# Designing a minibinder against Actinotalea adenylyl-sulfate kinase: a round-by-round walkthrough

The target is adenylyl-sulfate kinase from Actinotalea (the sequence may be a single domain of it).

Target sequence: MPSPSSTTQVLLIGGRSGVGKSSAAFALAELWQQEAREHCLVDGDNLSAAYPKPFDDPDGGQLTETNLRALWRTYEAVGYRRVIYVNTVSVLEHAMVTRALGGAVELRAALLTAPDDVVAARLGERETGSALIAHLSRSAMAASRLHHEAAPWVARVPTEQRTPAQVAQELARIALGGEGQR

Starting binder, 70 residues: MELSEAILKLGAQYFRDAARKYGLPDITLEQAARAFQLVVDAREAGPFGNDPEEFERERDIAIEAAAEDR

Modelled complex:
Amino acid sequence: MPSPSSTTQVLLIGGRSGVGKSSAAFALAELWQQEAREHCLVDGDNLSAAYPKPFDDPDGGQLTETNLRALWRTYEAVGYRRVIYVNTVSVLEHAMVTRALGGAVELRAALLTAPDDVVAARLGERETGSALIAHLSRSAMAASRLHHEAAPWVARVPTEQRTPAQVAQELARIALGGEGQR
Amino acid sequence: MELSEAILKLGAQYFRDAARKYGLPDITLEQAARAFQLVVDAREAGPFGNDPEEFERERDIAIEAAAEDR
């Protein structure tokens, strides 16, 4: 008998490098574990973490979609219906995520933000010199793209002066209530 | 790409410090800011890469170009 609850619920978490999206995603997963709410956590960077990249897929985008599809089939077969999907540009990737998951998908998205000086301080805790400056440059490029391209329905969630747990409480509200838009 | 003042300042300080550290031509902070912006624009237009050595080569080329600029 088909389950009436076969609609997959997806929360996309995006944001520039240094904004704290991984910490926020882990905090959300921990919160839902404490609430006994089933979920999967998928880090999109791990879906194409391969070297070398395939010749015909230098950005890893084909690998990402293919692996997400395969991974989701495994989770879906076990009975999971809720996905946290994390990637810098995940909030721009709703079409790819929907294709990969298939079926009926209810999708929400949160773009985490932080000022440049907050990001520079966070990245500077682990990096110095050319590595830091190059990383800050990539982070700034991603922030600019996300600022201009993320649609109005994507919730904006500032992270400065907030703990990962505080950010996770807002992410939970967005995922469950659809109240993340401003 | 337009960089915020905070990022531009950090990059410029890094470029000028690198010029002094590695024996490249001395440049002003204004020249360093233009050199940093040039590298950022080039990387935005081309393939995205994470290789610090490639970034350093691009930095050094831009420093030398900025030192010749009036």
């Amino acid at each position: 008998m088909p389950s009436p609850s076969s609609t997959t619920q997806v929360l996309l978490i995006g944001g520039r490098s240094g904004v704290g999206k991984s910490s926020a995603a882990f905090a959300l997963a921990e919160l839902w574990q404490q609430e006994a709410r089933e979920h999967c956590l998928v880090d999109g960077d791990n879906l194409s973490a391969a070297y070398p990249k395939p010749f015909d897929d230098p950005d890893g985008g084909q690998l990402t979609e293919t692996n997400l599809r395969a991974l989701w089939r495994t989770y879906e077969a076990v009975g999971y219906r809720r996905v946290i999907y994390v990637n810098t540009v995940s909030v721009l990737e709703h079409a790819m995520v929907t294709r990969a998951l298939g079926g009926a998908v209810e999708l929400r998205a949160a773009l985490l933000t932080a000022p440049d000086d907050v990001v520079a301080a966070r990245l500077g805790e682990r990096e110095t010199g050319s590595a830091l400056i190059a990383h800050l440059s990539r982070s700034a490029m991603a922030a600019s793209r996300l600022h201009h391209e993320a649609a109005p329905w994507v919730a904006r969630v500032p992270t400065e002066q907030r703990t990962p747990a505080q950010v996770a409480q807002e992410l939970a509200r967005i995922a469950l209530g659809g109240e993340g838009q401003r | 790409m337009e960089l915020s003042e905070a990022i531009l300042k950090l990059g410029a300080q890094y470029f000028r410090d690198a010029a002094r550290k590695y024996g490249l031509p001395d440049i002003t902070l204004e020249q360093a800011a233009r050199a940093f912006q040039l590298v950022v624009d080039a990387r935005e237009a081309g393939p995205f890469g994470n290789d610090p050595e490639e970034f350093e080569r691009e930095r050094d080329i831009a420093i030398e170009a900025a030192a010749e600029d009036r």

All structures and binding changes here come from a structure prediction model's own scoring of the interface; nothing was measured in the lab.

## Round 1: Y14E and F48Y

With Y14E and F48Y installed, the binder was predicted to be inferior to the starting design, so neither was kept. Tyr14, on the binder's first helix, had rested against the target's Gly129, Ser130 and Ile133. Phe48, in a loop, only brushed the target's Arg138. The model gave no reliable pose for the variant, so its new contacts can't be read. A likely factor is that Glu14 put a charge where an aromatic ring had covered Ile133, though F48Y can't be ruled out.

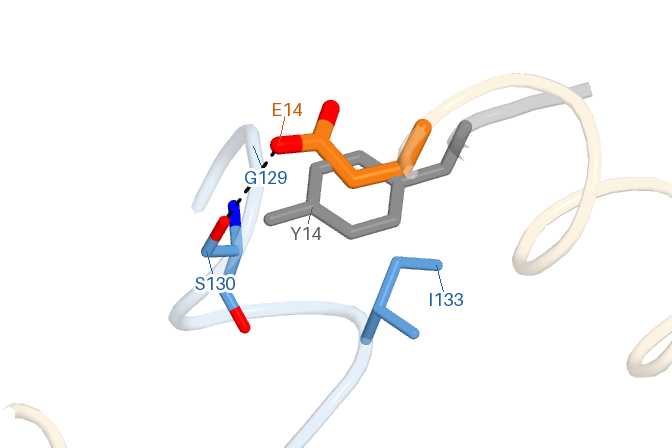
Close-up of Y14E, with the old side chain in gray, the new one in orange and the target's Gly129, Ser130 and Ile133 in blue. Throughout, dashed lines are the polar contacts of just the one model drawn; the discussion ignores those that don't recur across predictions.

## Round 2: I7M, L10I and N50D

Under I7M, L10I and N50D, binding to the target was predicted to be better, and all three went into the working design. On helix 1, Met7 kept Ile7's contacts with the target's Asp116 and Leu136, while residue 10 went from light touches on Ala120, Ile133 and Leu136 to firmer contact with Leu136 alone. In the loop, Asn50 had hydrogen-bonded to the target's Arg138, and Asp50 formed a salt bridge with it. That opposite charge probably helped, but the three mutations weren't separated.

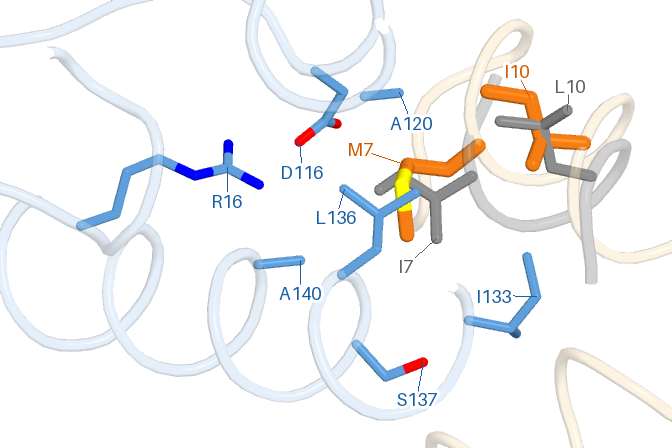
Close-up of I7M and L10I, with the target's Arg16, Asp116, Ala120, Ile133, Leu136, Ser137 and Ala140.

## Round 3: E44P and D50L

With E44P and D50L, the overall complex seemed much more loosely bound in the model, and the working design stayed as it was. Glu44, on helix 2, had made only slight contact with the target's Met141, whereas Asp50 held the salt bridge to Arg138. No trustworthy pose came back. Leu50 can't pair with a positive charge and proline tends to disrupt helices, so either change could be to blame.

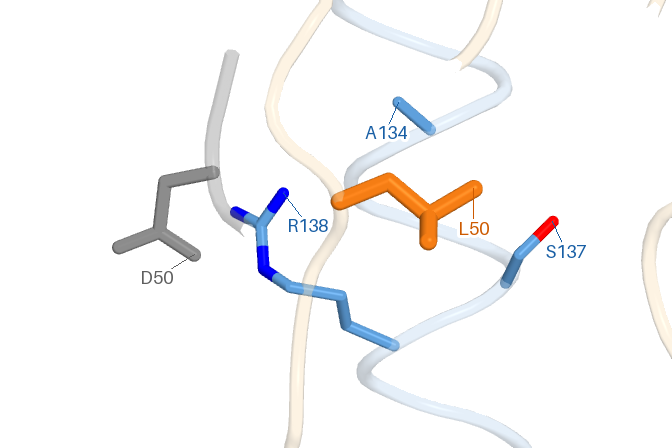
Close-up of D50L, the variant laid onto the earlier design's pose, with the target's Ala134, Ser137 and Arg138.

## Round 4: V40A, E44K and D50A

Predicted affinity for the target following V40A, E44K and D50A, with the working design as reference, decreased sharply. All three were dropped. Val40 and Glu44, both on helix 2, had touched the target only lightly, Val40 at Ser137 and Met141 and Glu44 at Met141. Asp50 again had the most to lose, since alanine carries no charge to offer Arg138. That is an inference, because the variant's pose was too uncertain to show contacts.

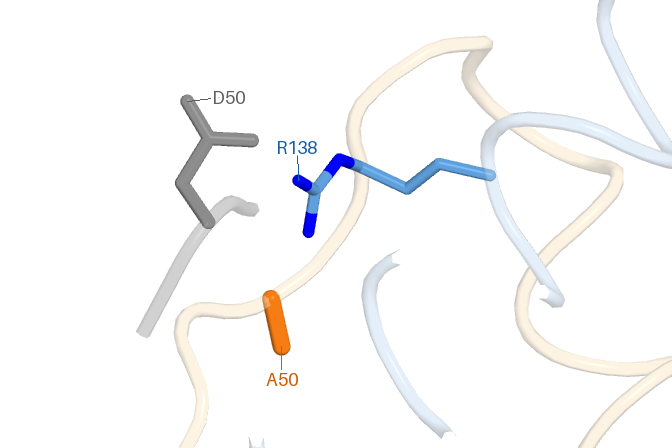
Close-up of D50A, the variant laid onto the earlier design's pose, with the target's Arg138.

## Round 5: F36I, D50L and P52R

Given F36I, D50L and P52R, the variant was expected to fall far short of the working design in binding the target, and it was set aside. Phe36, on helix 2, had sat against the target's Ile133, and Pro52, on helix 3, had grazed Ser130. The new contacts couldn't be resolved. Once more Asp50's charge was gone, and Ile36 is smaller than the ring it replaced, so the loss can't be pinned on one position.

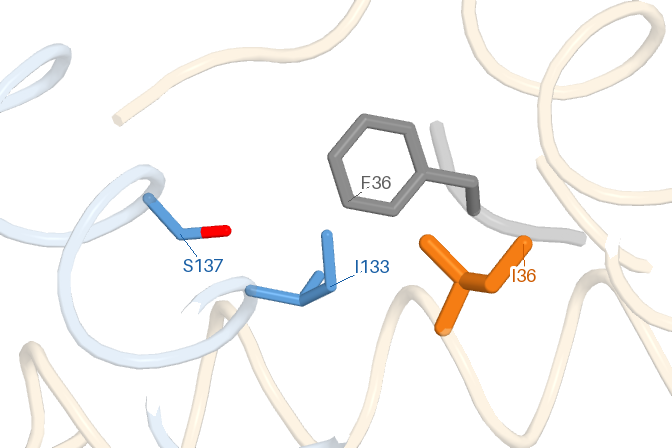
Close-up of F36I, the variant laid onto the earlier design's pose, with the target's Ile133 and Ser137.

## Round 6: M1Y, V40Y and F55W

With M1Y, V40Y and F55W installed, the binder was predicted to be far inferior, and the working design was left alone. This time the contacts were visible. Residue 1, in the N-terminal loop, moved from the target's Ala140 and Met141 to Ser144 and His148. Tyr40 made fuller contact with Ser137 and Met141 than Val40 had, and Trp55, on helix 3, kept Phe55's contacts with Ile133 and Ala134. Nothing in that list explains so large a drop.

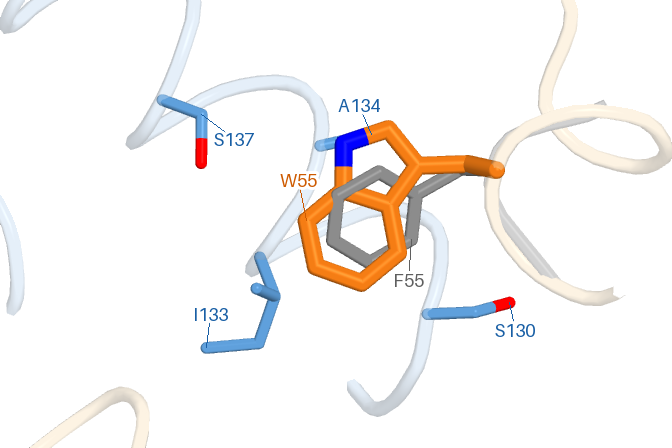
Close-up of F55W, with the target's Ser130, Ile133, Ala134 and Ser137.

## Round 7: R43E and G49L

Under R43E and G49L, binding to the target was predicted to be better, and both were carried forward. Arg43, on helix 2, had barely reached the target's Met141; Glu43 rested against it. Gly49, in the loop, had no steady contact, while Leu49 covered the target's Ala134, Ser137 and Arg138, and its backbone hydrogen-bonded to Arg138. Leucine supplies a greasy side chain that glycine lacks, which may be part of the gain, but R43E arrived at the same time.

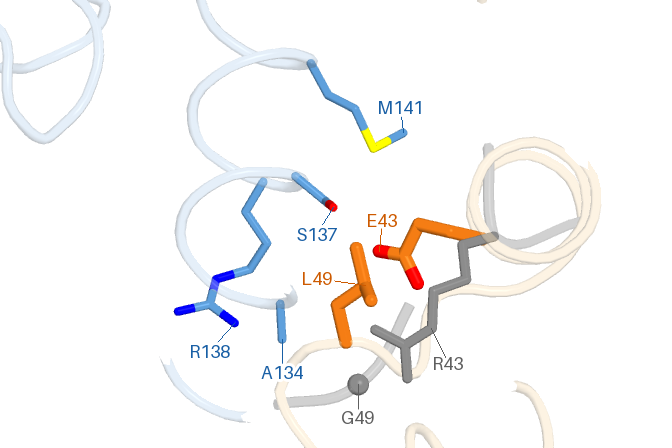
Close-up of G49L and R43E, the old binder laid onto the new pose, with the target's Ala134, Ser137, Arg138 and Met141.

## Round 8: A6G and D50E

With A6G and D50E, the overall complex seemed far more loosely bound in the model, so neither was adopted. Glu50 kept the salt bridge with the target's Arg138 and lay against it too. Gly6, on helix 1, still touched Asp116 lightly but lost Ala6's light touch on Asp117, and Met1 let go of Ala140. These are small changes, and they don't account for the size of the drop.

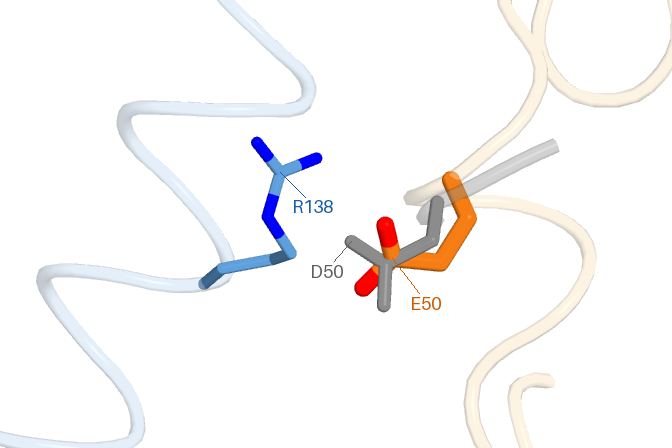
Close-up of D50E, with the target's Arg138.

## Round 9: L49G and D50N

Predicted affinity for the target following L49G and D50N, with the working design as reference, decreased, and both were rejected. This pair put the starting residues back at two neighboring loop positions. Gly49 lost Leu49's contacts with the target's Ala134, Ser137 and Arg138, along with the backbone hydrogen bond. Asn50 still lay against Arg138, but with no charge it couldn't form the salt bridge, so both changes plausibly cost something.

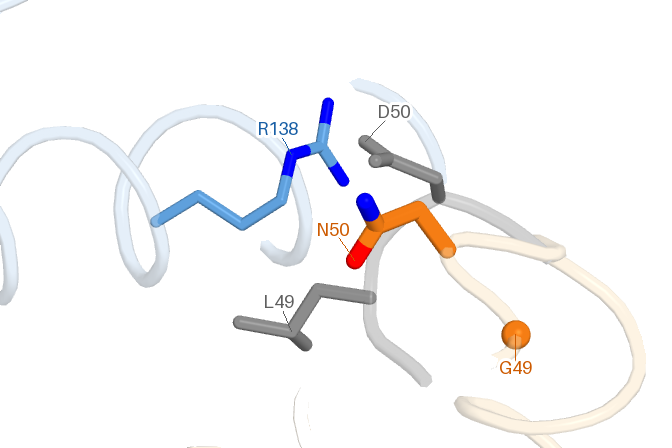
Close-up of L49G and D50N, the old binder laid onto the new pose, with the target's Arg138.

## Round 10: E44F and D50E

Given E44F and D50E, the variant was expected to fall short of the working design in binding the target, and it wasn't kept. Phe44 did gain proper contact with the target's Met141, where Glu44 had hardly reached. Glu50 lay against Arg138, but this time no salt bridge appeared. Its loss may have outweighed the extra contact on helix 2.

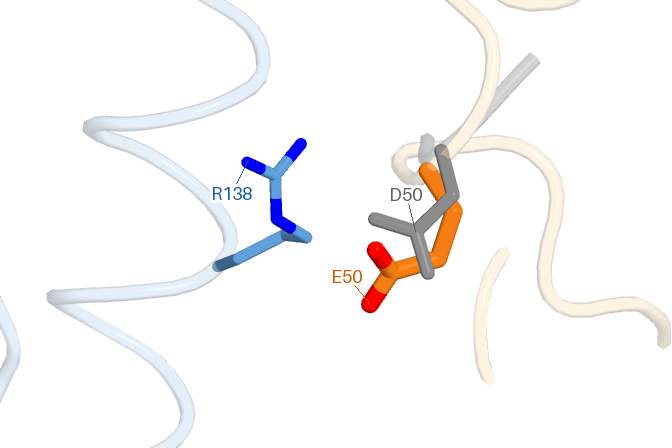
Close-up of D50E, with the target's Arg138.

## Round 11: I10V and E58Q

With I10V and E58Q installed, the binder was predicted to be superior, and both joined the working design. Ile10 had rested on the target's Leu136 alone; Val10 touched Ala120, Leu132 and Leu136. Nearby, Ser4 gained contact with Asp116, Ala6 with Asp117 and Met7 with Ala120. In exchange, Leu49 lost Ser137 and its backbone hydrogen bond to Arg138, and Phe55 lost Ala134. Residue 58, on helix 3, had no steady target contact before or after, so the smaller hydrophobic side chain at 10 is the likelier source of the gain.

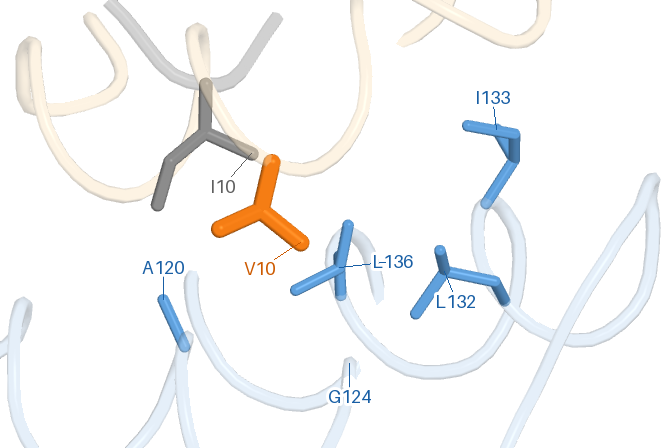
Close-up of I10V, with the target's Ala120, Gly124, Leu132, Ile133 and Leu136.

## Round 12: V40Y and F55Q

Under V40Y and F55Q, binding to the target was predicted to be far worse, and both were discarded. Tyr40 added the target's Ala140 and Met141 to Val40's contact with Ser137, while Met1 lost those same two residues. Phe55 had covered Ser130 and Ile133; Gln55 only skimmed Ser130 and Ala134. A polar side chain is a poor substitute for an aromatic one beside Ile133, which may explain part of the drop.

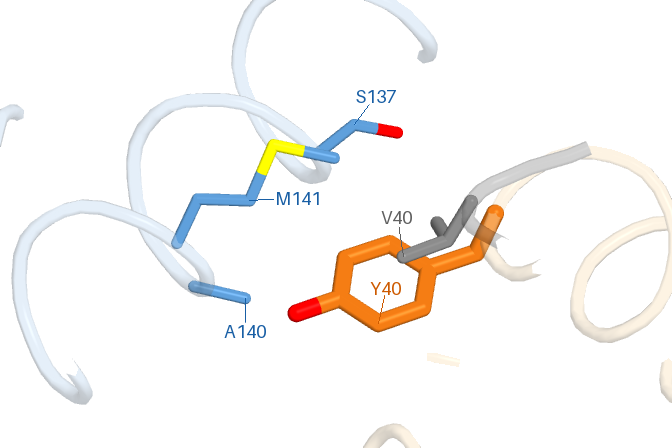
Close-up of V40Y, with the target's Ser137, Ala140 and Met141.

## Round 13: L49R and D50Y

With L49R and D50Y, the overall complex seemed much more loosely bound in the model, and the working design didn't change. Tyr50 found new partners: its side chain hydrogen-bonded to the target's Ser130 and to the backbone of Ala131, and it lay against Ala131 and Ala134. Arg49, however, gave up Ala134 and Arg138 for a faint touch on the target's Tyr51, and several helix 1 contacts thinned out. The new hydrogen bonds apparently didn't make up for the lost salt bridge and Leu49's contacts.

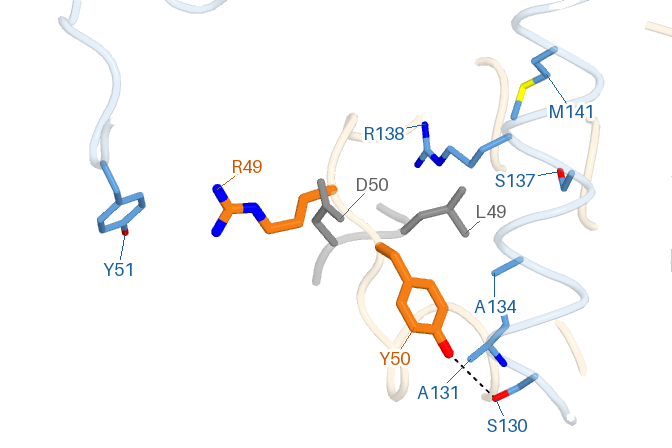
Close-up of D50Y and L49R, with the target's Tyr51, Ser130, Ala131, Ala134, Ser137, Arg138 and Met141.

## Round 14: M7Q and D50Y

Predicted affinity for the target following M7Q and D50Y, with the working design as reference, decreased sharply, so neither was taken up. Met7 had lain against the target's Asp116, Ala120 and Leu136, and Asp50 still held Arg138. The model couldn't place the variant with confidence. Gln7 is more polar than methionine and Tyr50 has no negative charge for Arg138; the round doesn't show which mattered more.

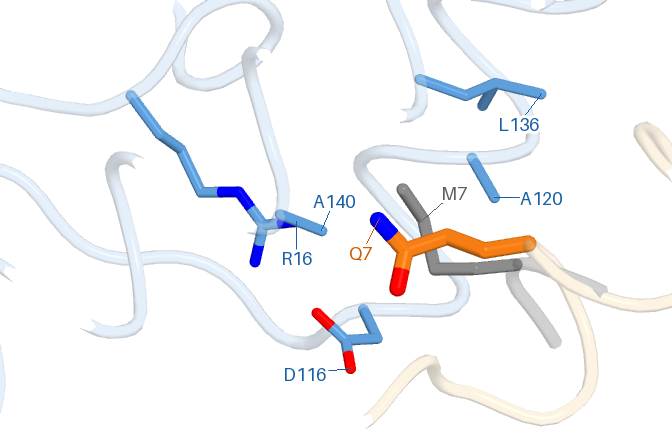
Close-up of M7Q, the variant laid onto the earlier design's pose, with the target's Arg16, Asp116, Ala120, Leu136 and Ala140.

## Round 15: V10N and F15I

Given V10N and F15I, the variant was expected to fall far short of the working design in binding the target, and both were dropped. Val10 had covered the target's Ala120, Leu132 and Leu136, and Phe15, also on helix 1, had rested on Ile133. The variant's contacts were unreadable. Polar Asn10 facing leucines is a reasonable suspect, with F15I as a possible accomplice.

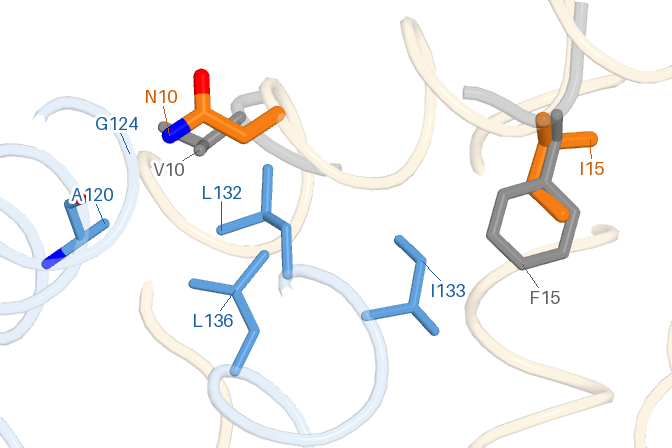
Close-up of V10N and F15I, the variant laid onto the earlier design's pose, with the target's Ala120, Gly124, Leu132, Ile133 and Leu136.

## Round 16: V10E and E43D

With V10E and E43D installed, the binder was predicted to be far inferior, and the working design stood. Glu10 put a charge among the same hydrophobic target residues, which probably hurt. Asp43 is shorter than Glu43, which had rested on the target's Met141, so it may have contributed as well. Again, no dependable pose was available to check.

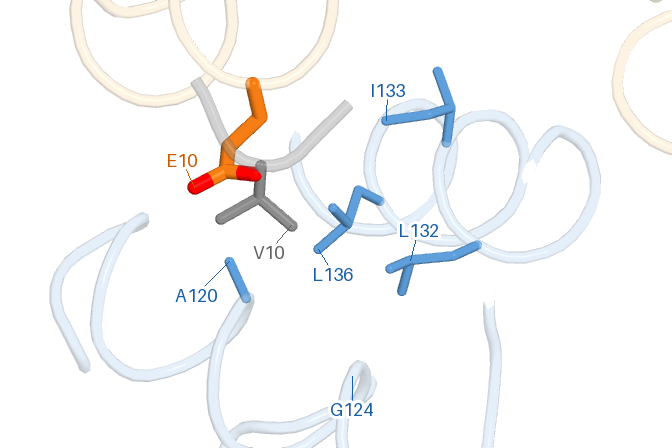
Close-up of V10E, with the target's Ala120, Gly124, Leu132, Ile133 and Leu136.

## The final design

The best design overall is the one that came out of round 11. It differs from the start by I7M, L10V, R43E, G49L, N50D and E58Q, and it is predicted to bind far better than the starting design.

Final binder: MELSEAMLKVGAQYFRDAARKYGLPDITLEQAARAFQLVVDAEEAGPFLDDPEEFERQRDIAIEAAAEDR

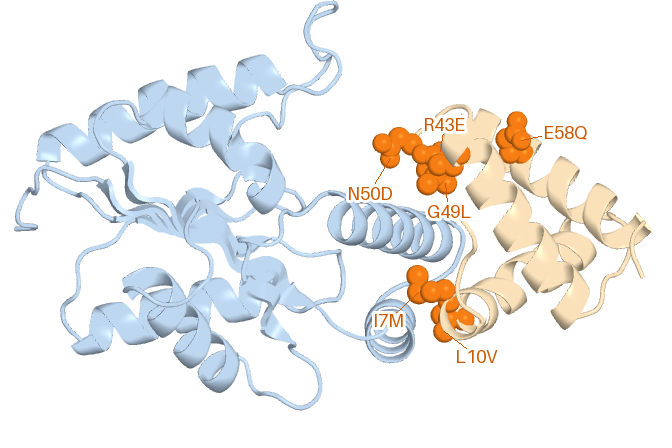
The whole final complex, target in pale blue and binder in pale orange, with the side chains that differ from the start as orange spheres.

## What this target wants from a binder

Every round changed at least two residues, so these are leanings in the predictions, not isolated effects.

The predictions favor a hydrophobic helix 1. Position 10 faces the target's Ala120, Leu132 and Leu136 and suits a modest aliphatic side chain: isoleucine and then valine came in with improved designs, while asparagine and glutamate came with large losses. Met7 belongs to the same patch, and glutamine there did badly in company with D50Y. Around the target's Ile133, the aromatics Tyr14, Phe15, Phe36 and Phe55 are worth keeping, since every replacement tried was in a losing pair or trio.

Position 50 calls for a negative charge opposite the target's Arg138, and aspartate looks best. Asparagine, alanine, leucine and tyrosine all lost alongside other changes. Glutamate did too, even when it kept the salt bridge, so charge alone may not be enough. Next door, Leu49 beat both glycine and arginine in the pairs tested.

On helix 2, Glu43 sits well against the target's Met141. Val40 is best left alone, since alanine and tyrosine both appeared only in losing combinations, and extra contact from a larger side chain there or at position 44 didn't rescue a design.

Above all, avoid polar or charged residues facing the target's Ala120, Leu132 and Leu136, and avoid giving up the aspartate opposite Arg138.